Interviewer: A loop phenylalanine offers its aromatic ring at this site on the aldehyde-activating protein from Gammaproteobacteria. Here is that target: MKPGGCFCGTIRYEIGDGDYTTANCHCTMCRRTSGAPYVTWLVVPKDEFRYTAGEVTVLESSDRGTRYFCNRCGTPVACVTVAHPDVVDVTLGSLDAPEAFTPTFEVYTDTRLPWAHQRD

And here is the starting nanobody: QLQLVESGGGLVQPGGSLRLSCEASGSISSIDVMAWYRQAPGKQRELVAWIYADGFAYYADSVKGRFTISRDNAKNTVYLQMNSLRPEDTAIYYCAAGRYLYSDDDLHWGKGTPVTVSS

Structure prediction before any mutation:
Amino acid sequence: MKPGGCFCGTIRYEIGDGDYTTANCHCTMCRRTSGAPYVTWLVVPKDEFRYTAGEVTVLESSDRGTRYFCNRCGTPVACVTVAHPDVVDVTLGSLDAPEAFTPTFEVYTDTRLPWAHQRD
Amino acid sequence: QLQLVESGGGLVQPGGSLRLSCEASGSISSIDVMAWYRQAPGKQRELVAWIYADGFAYYADSVKGRFTISRDNAKNTVYLQMNSLRPEDTAIYYCAAGRYLYSDDDLHWGKGTPVTVSS
Repeated sequence: MKPGGCFCGTIRYEIGDGDYTTANCHCTMCRRTSGAPYVTWLVVPKDEFRYTAGEVTVLESSDRGTRYFCNRCGTPVACVTVAHPDVVDVTLGSLDAPEAFTPTFEVYTDTRLPWAHQRD
Repeated sequence: QLQLVESGGGLVQPGGSLRLSCEASGSISSIDVMAWYRQAPGKQRELVAWIYADGFAYYADSVKGRFTISRDNAKNTVYLQMNSLRPEDTAIYYCAAGRYLYSDDDLHWGKGTPVTVSS
């Protein structure tokens, strides 16, 4: 199990030990909900994810998607969609050891900021 | 606009195999995910398998170990290799393609290809 959580420590979670696909999302919703130029997500099966402390705050960011964050420190933690209810997307930056994962693809590159790309 | 064309369906005996193909064509800046869904008579459409652009795949529990999804990004084509077919796999199989963090309303759908597993 690999641990993670928000900046202030109120929210804690664990993910499994699997290889999880990891993507950089440049969509405008990810930018505005995080305040970052893009968000890096892990795709984790729901049966390999669990909260271990605290209660996330819910944001229904669209008719089809729900985002979860810490209301004390603002850290975005997770997102789920109605179309794929068996996975949860977890913010890479909220893992205790985020270096374990490397993004393998970019999404919404049509709204990517021109200076926001993976460095060589 | 994006168009999806499925092929490879048909009639097969229990225990047999089929390989479905679906080619996406038209204008879209990227296809982040491709998937296969199925709908049996009188049932809701259900996800069968799902694949991201990097080849990471997800499977419904009912098909794990029997079905394999793959994609060819250069051809915008997704495949479903269906082995050890059972009568309960009988359905119309639909190809779907879309963007990351999509909903069902954001998916583009093929017309479907029927698969019948019958002795």

How do they meet?

Designer: That phenylalanine, target F105, lies against binder Y52 and D54 in CDR2, the second binding loop, while CDR3 reaches target V107, Y108 and D110. Numbering runs sequentially along each chain, without an antibody scheme. Every structure and effect on binding here comes from computation rather than experiment.

Interviewer: What happens with D54Y in CDR2 and S103Q in CDR3?

Designer: The modelled interface deteriorates sharply. In the start, binder D54 hydrogen-bonds to target T21 and T104, and binder S103 rests on target R64. The variant has no reliable placement, and either mutation could be responsible.

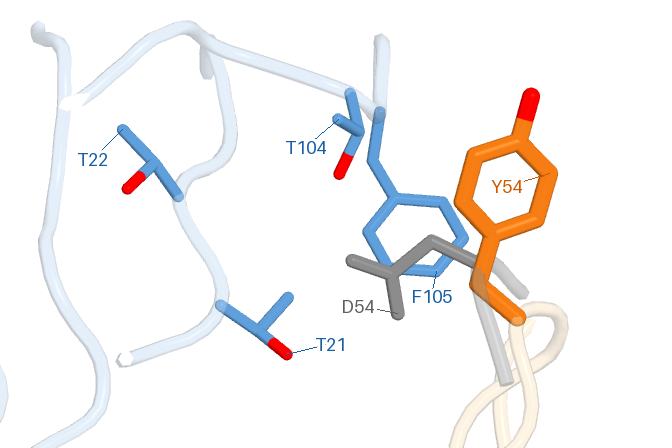
D54Y is shown with the old side chain gray, the new one orange, and target T21, T22, T104 and F105 blue. The close-ups each come from a single predicted structure, whose polar contacts are dashed; the text goes by what most predictions agree on, which may be fewer bonds.

Interviewer: And D54W with Y102F in CDR3?

Designer: This design is predicted to bind far more weakly than the start, with no dependable pose. Binder Y102 only grazes target T81 and A83, so I suspect the bulky tryptophan replacing a hydrogen-bonding aspartate, though the pair cannot establish that.

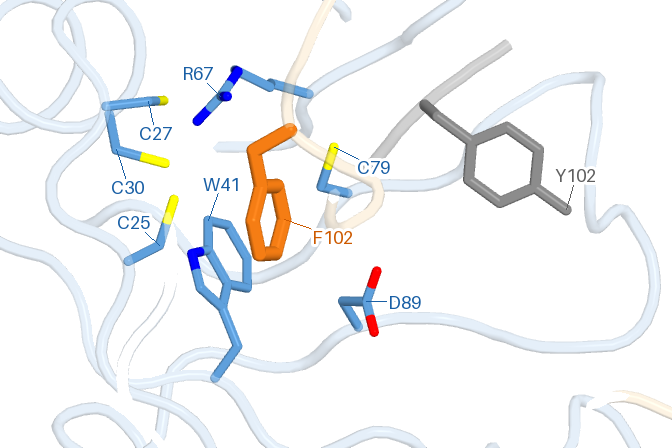
Y102F is overlaid on the earlier pose near target C30, W41, R67 and D89.

Interviewer: What about D54L with R99N in CDR3?

Designer: Together they are predicted to weaken binding greatly, so the start stays. Leucine cannot make aspartate's side-chain hydrogen bonds, and asparagine cannot keep binder R99's salt bridge to target D110. Their new contacts are too uncertain to describe.

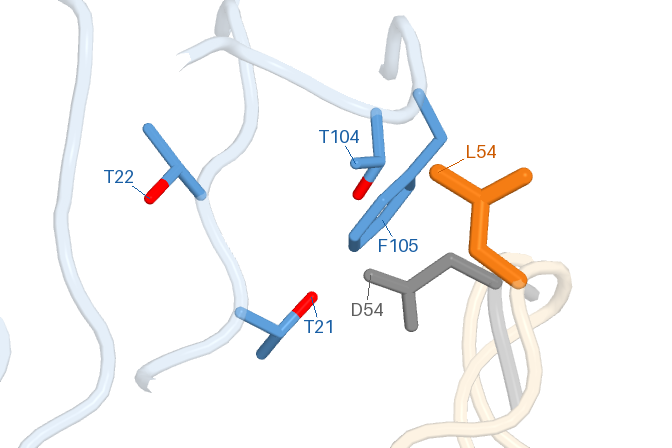
D54L is overlaid on the earlier pose beside target T21, T104 and F105.

Interviewer: How do F56L in CDR2 and Y100W in CDR3 fare?

Designer: The modelled interface improves, and both carry forward. Binder L56 adds target D19 and Y20 to the T21 contact. Binder W100 gives up tyrosine's hydrogen bond to target D89 and its contact with W41, but spreads onto T21, A23, F105 and Y108. Its larger ring plausibly suits this mostly nonpolar patch, although neither mutation earns separate credit. Meanwhile, binder D54 lets go of target T104.

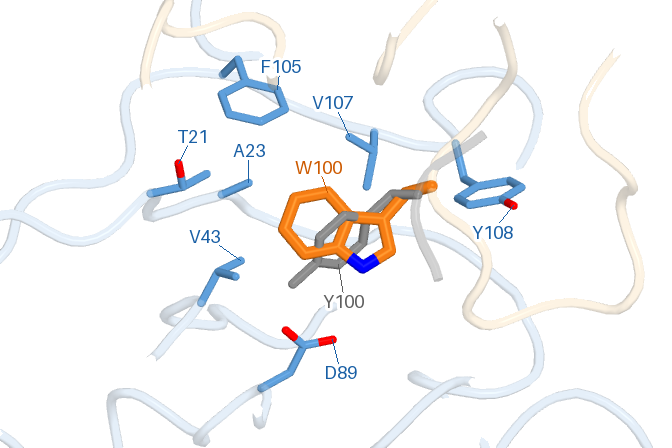
Y100W appears among target A23, V43, D89, F105, V107 and Y108.

Interviewer: What does A53S do in CDR2?

Designer: It is predicted to strengthen binding and joins the best design so far. Alanine and serine both touch target F105, so that contact does not explain the gain. Small rearrangements may contribute: binder D32 shifts from target V107 to F105, and binder W50 picks up target V87, though binder Y52 loses a hydrogen bond to target H84.

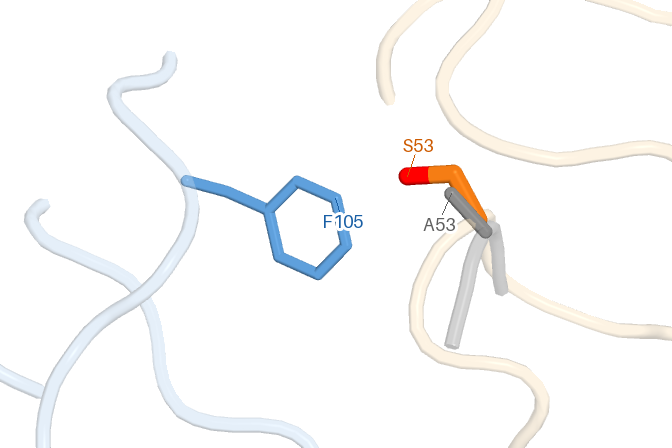
A53S sits beside target F105, with the old binder overlaid on the new pose.

Interviewer: And Y58M, also in CDR2?

Designer: Predicted binding is much weaker. Binder Y58, initially against target H84 and D86, by now hydrogen-bonds to the backbone of target T21 and V43 and nestles against P45 and V87. Methionine has neither ring nor hydroxyl, which may be why no convincing pose emerges.

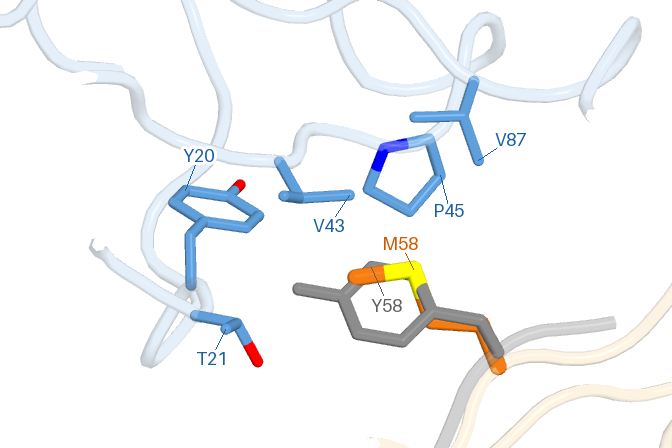
Y58M is shown with target Y20, T21, V43, P45 and V87.

Interviewer: How does Y58I compare?

Designer: Against the best design so far, the modelled interface deteriorates severely, leaving the placement uncertain. Isoleucine is hydrophobic, but its short, branched side chain cannot supply those hydrogen bonds.

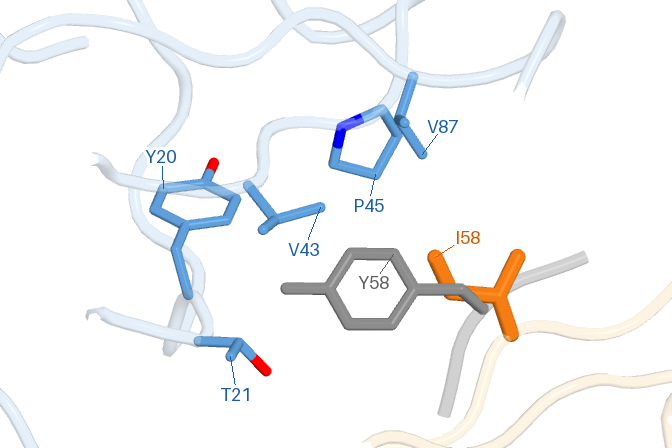
Target T21, V43, P45 and V87 surround Y58I.

Interviewer: What about D32N in CDR1?

Designer: The design is predicted to bind more tightly, so N32 is kept. Both residues lean on target F105, and binder S103 loses a hydrogen bond to target R64, so the contacts offer no clear explanation. Removing a negative charge near target E106 might help.

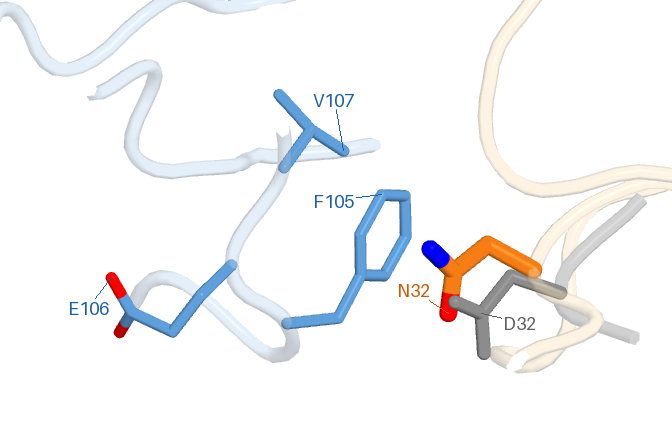
D32N appears beside target F105, E106 and V107.

Interviewer: What follows from Y58F?

Designer: It is predicted to weaken binding greatly, and no trustworthy pose results. Phenylalanine keeps the ring and removes only the hydroxyl, making this the clearest suggestion that the hydrogen bonds to the target backbone matter.

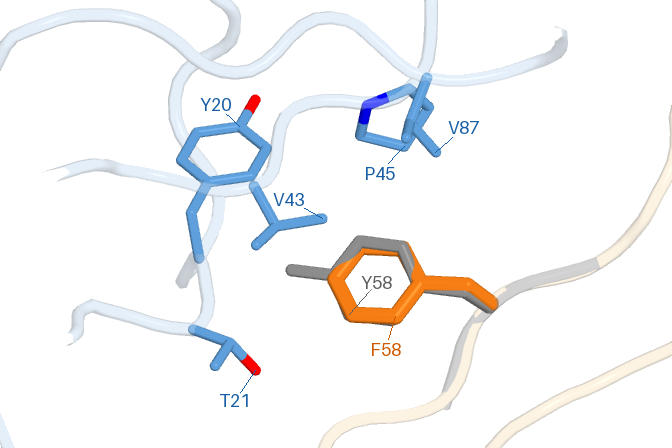
Y58F is overlaid on the earlier pose near target T21, V43 and P45.

Interviewer: And L56T together with Y58W?

Designer: The modelled interface deteriorates badly, with no settled arrangement. Threonine offers less nonpolar surface for target D19 and Y20, and tryptophan probably cannot reproduce tyrosine's bonding geometry. The two effects cannot be separated.

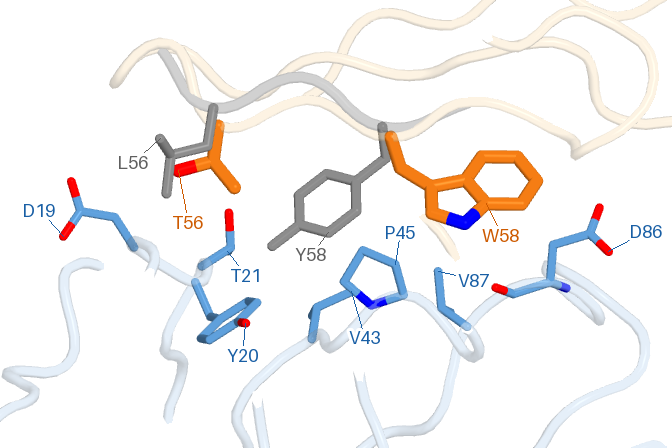
L56T and Y58W are overlaid on the earlier pose near target D19, Y20, T21 and V43.

Interviewer: What does R99P do in CDR3?

Designer: Predicted binding is essentially unchanged, and R99 stays. Arginine lies against target Y108 and pairs with D110, whereas proline only brushes V107. The salt bridge may contribute little, or new contacts from binder S53 and D54 to target F105 may compensate.

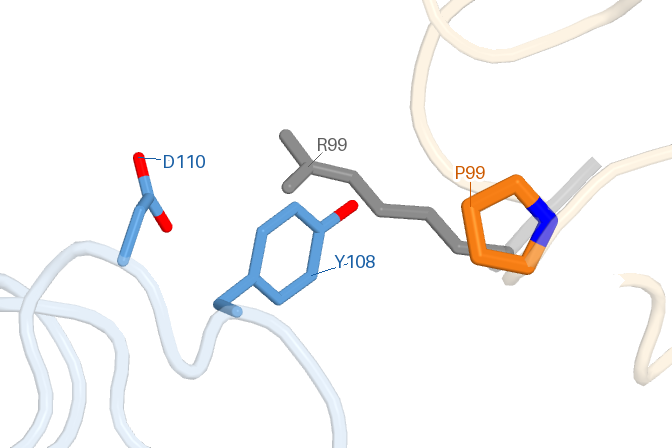
R99P is shown with target Y108 and D110.

Interviewer: How about L101S and Y102I in the same loop?

Designer: That design is predicted to bind far more weakly. Binder L101 rests on target H84, while binder Y102 hydrogen-bonds to target S62 and has a backbone hydrogen bond with target R64. Afterwards, serine scarcely reaches target T81, and isoleucine takes over H84 without those bonds. Losing them is a plausible cost, but either mutation could matter.

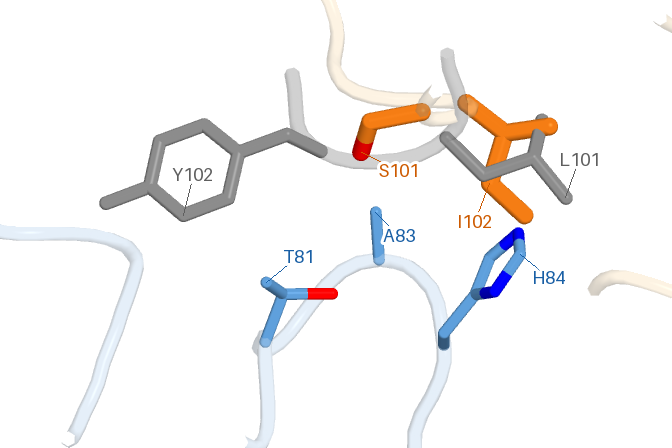
L101S and Y102I appear near target T81, A83 and H84, with the old binder overlaid on the new pose.

Interviewer: And Y52T in CDR2?

Designer: The modelled interface deteriorates greatly. Tyrosine spans target T21, V43 and F105, while threonine misses V43, and binder D54 also loses its hydrogen bond to target T21. The ring seems both to fill space and to support its neighbour.

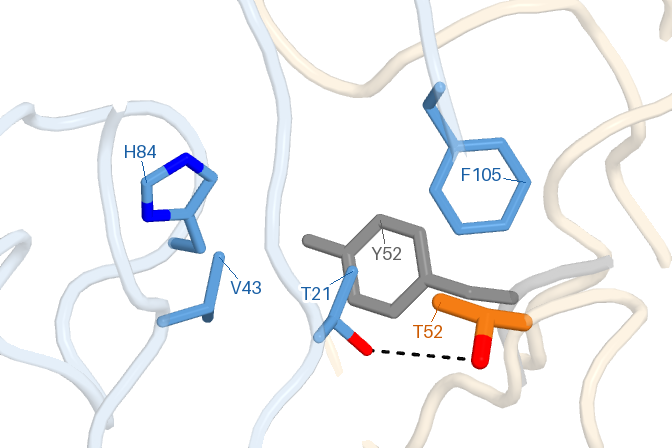
Y52T sits among target T21, V43, H84 and F105.

Interviewer: What happens when Y58V accompanies W100F?

Designer: The pair is predicted to weaken binding severely and cannot be placed reliably. Valine removes the hydroxyl that bonds to the target backbone, and phenylalanine offers less surface to the patch around target V107. Given the other results at binder position 58, W100F need not be to blame.

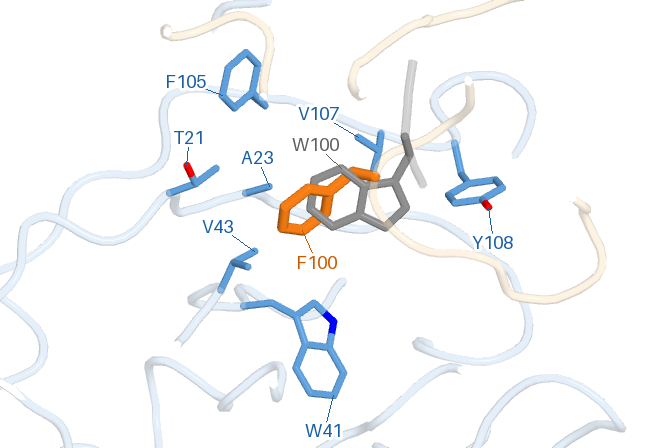
W100F is shown with target A23, V43, F105, V107 and Y108.

Interviewer: What about D54L alone?

Designer: Predicted binding is far weaker, with no credible pose. In the best design so far, binder D54 hydrogen-bonds to target T21. Leucine is similar in shape but nonpolar, suggesting that this spot needs a polar partner, which also fits the designs carrying tyrosine or tryptophan there.

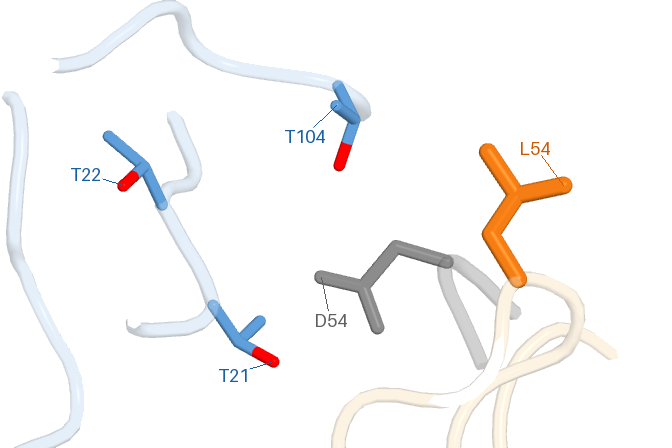
D54L is overlaid on the earlier pose beside target T21, T22 and T104.

Interviewer: And Y58L?

Designer: The modelled interface deteriorates steeply. Leucine only skims target V43, P45 and V87, and the hydrogen bonds to the target backbone disappear. It apparently lacks both the reach and the polar tip.

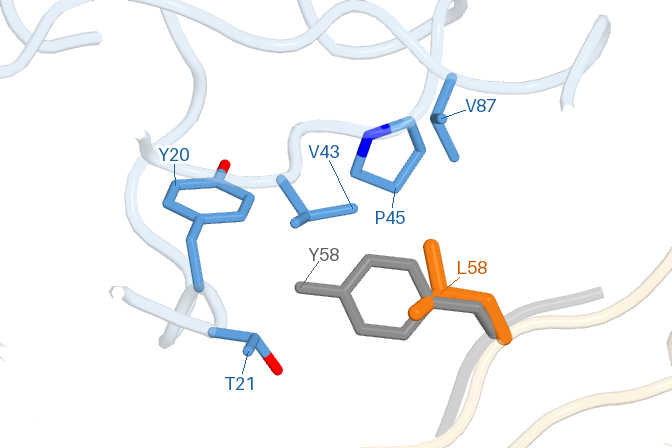
Y58L appears with target T21, V43, P45 and V87.

Interviewer: What does W50G do in CDR2?

Designer: It is predicted to weaken binding drastically. Tryptophan covers target H84 and V87, and glycine removes that entire side chain. A gap probably results, although the variant's position is unresolved.

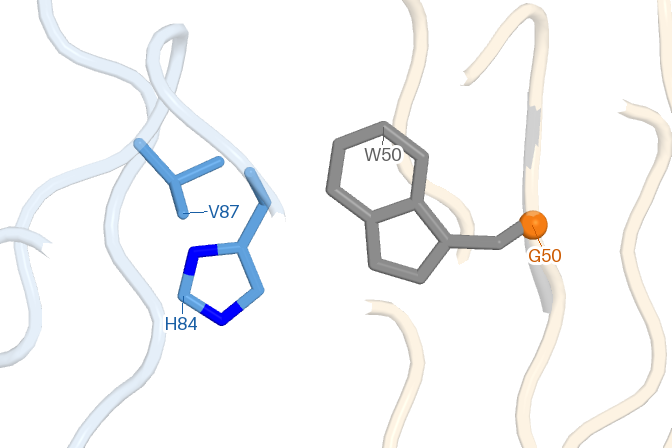
W50G is overlaid on the earlier pose beside target H84 and V87.

Interviewer: Which design comes out best overall?

Designer: The one carrying D32N, A53S, F56L and Y100W. It is predicted to bind far more tightly than the start, with a confidently modelled interface. Its sequence is: QLQLVESGGGLVQPGGSLRLSCEASGSISSINVMAWYRQAPGKQRELVAWIYSDGLAYYADSVKGRFTISRDNAKNTVYLQMNSLRPEDTAIYYCAAGRWLYSDDDLHWGKGTPVTVSS

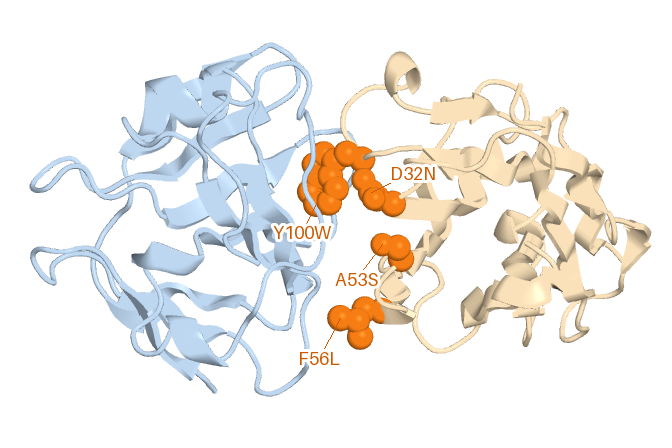
The final complex shows the target in pale blue and the binder in pale orange, with side chains that differ from the start as orange spheres.

Interviewer: So what does this target want from a binder?

Designer: In CDR2, the predictions favor tyrosine at 58 to hydrogen-bond with the backbone of target T21 and V43, aspartate at 54 as a polar partner for T21, and large aromatics at 50 and 52 to cover target H84, V87, V43 and F105. They also favor binder N32 and S53, for less clear reasons. Binder L56 with W100, and L101 with Y102, are supported only as pairs, while position 99 tolerates proline despite losing its salt bridge. The predictions argue against shrinking binder W50 or Y52, putting hydrophobic bulk at 54, or replacing Y58, even with another aromatic.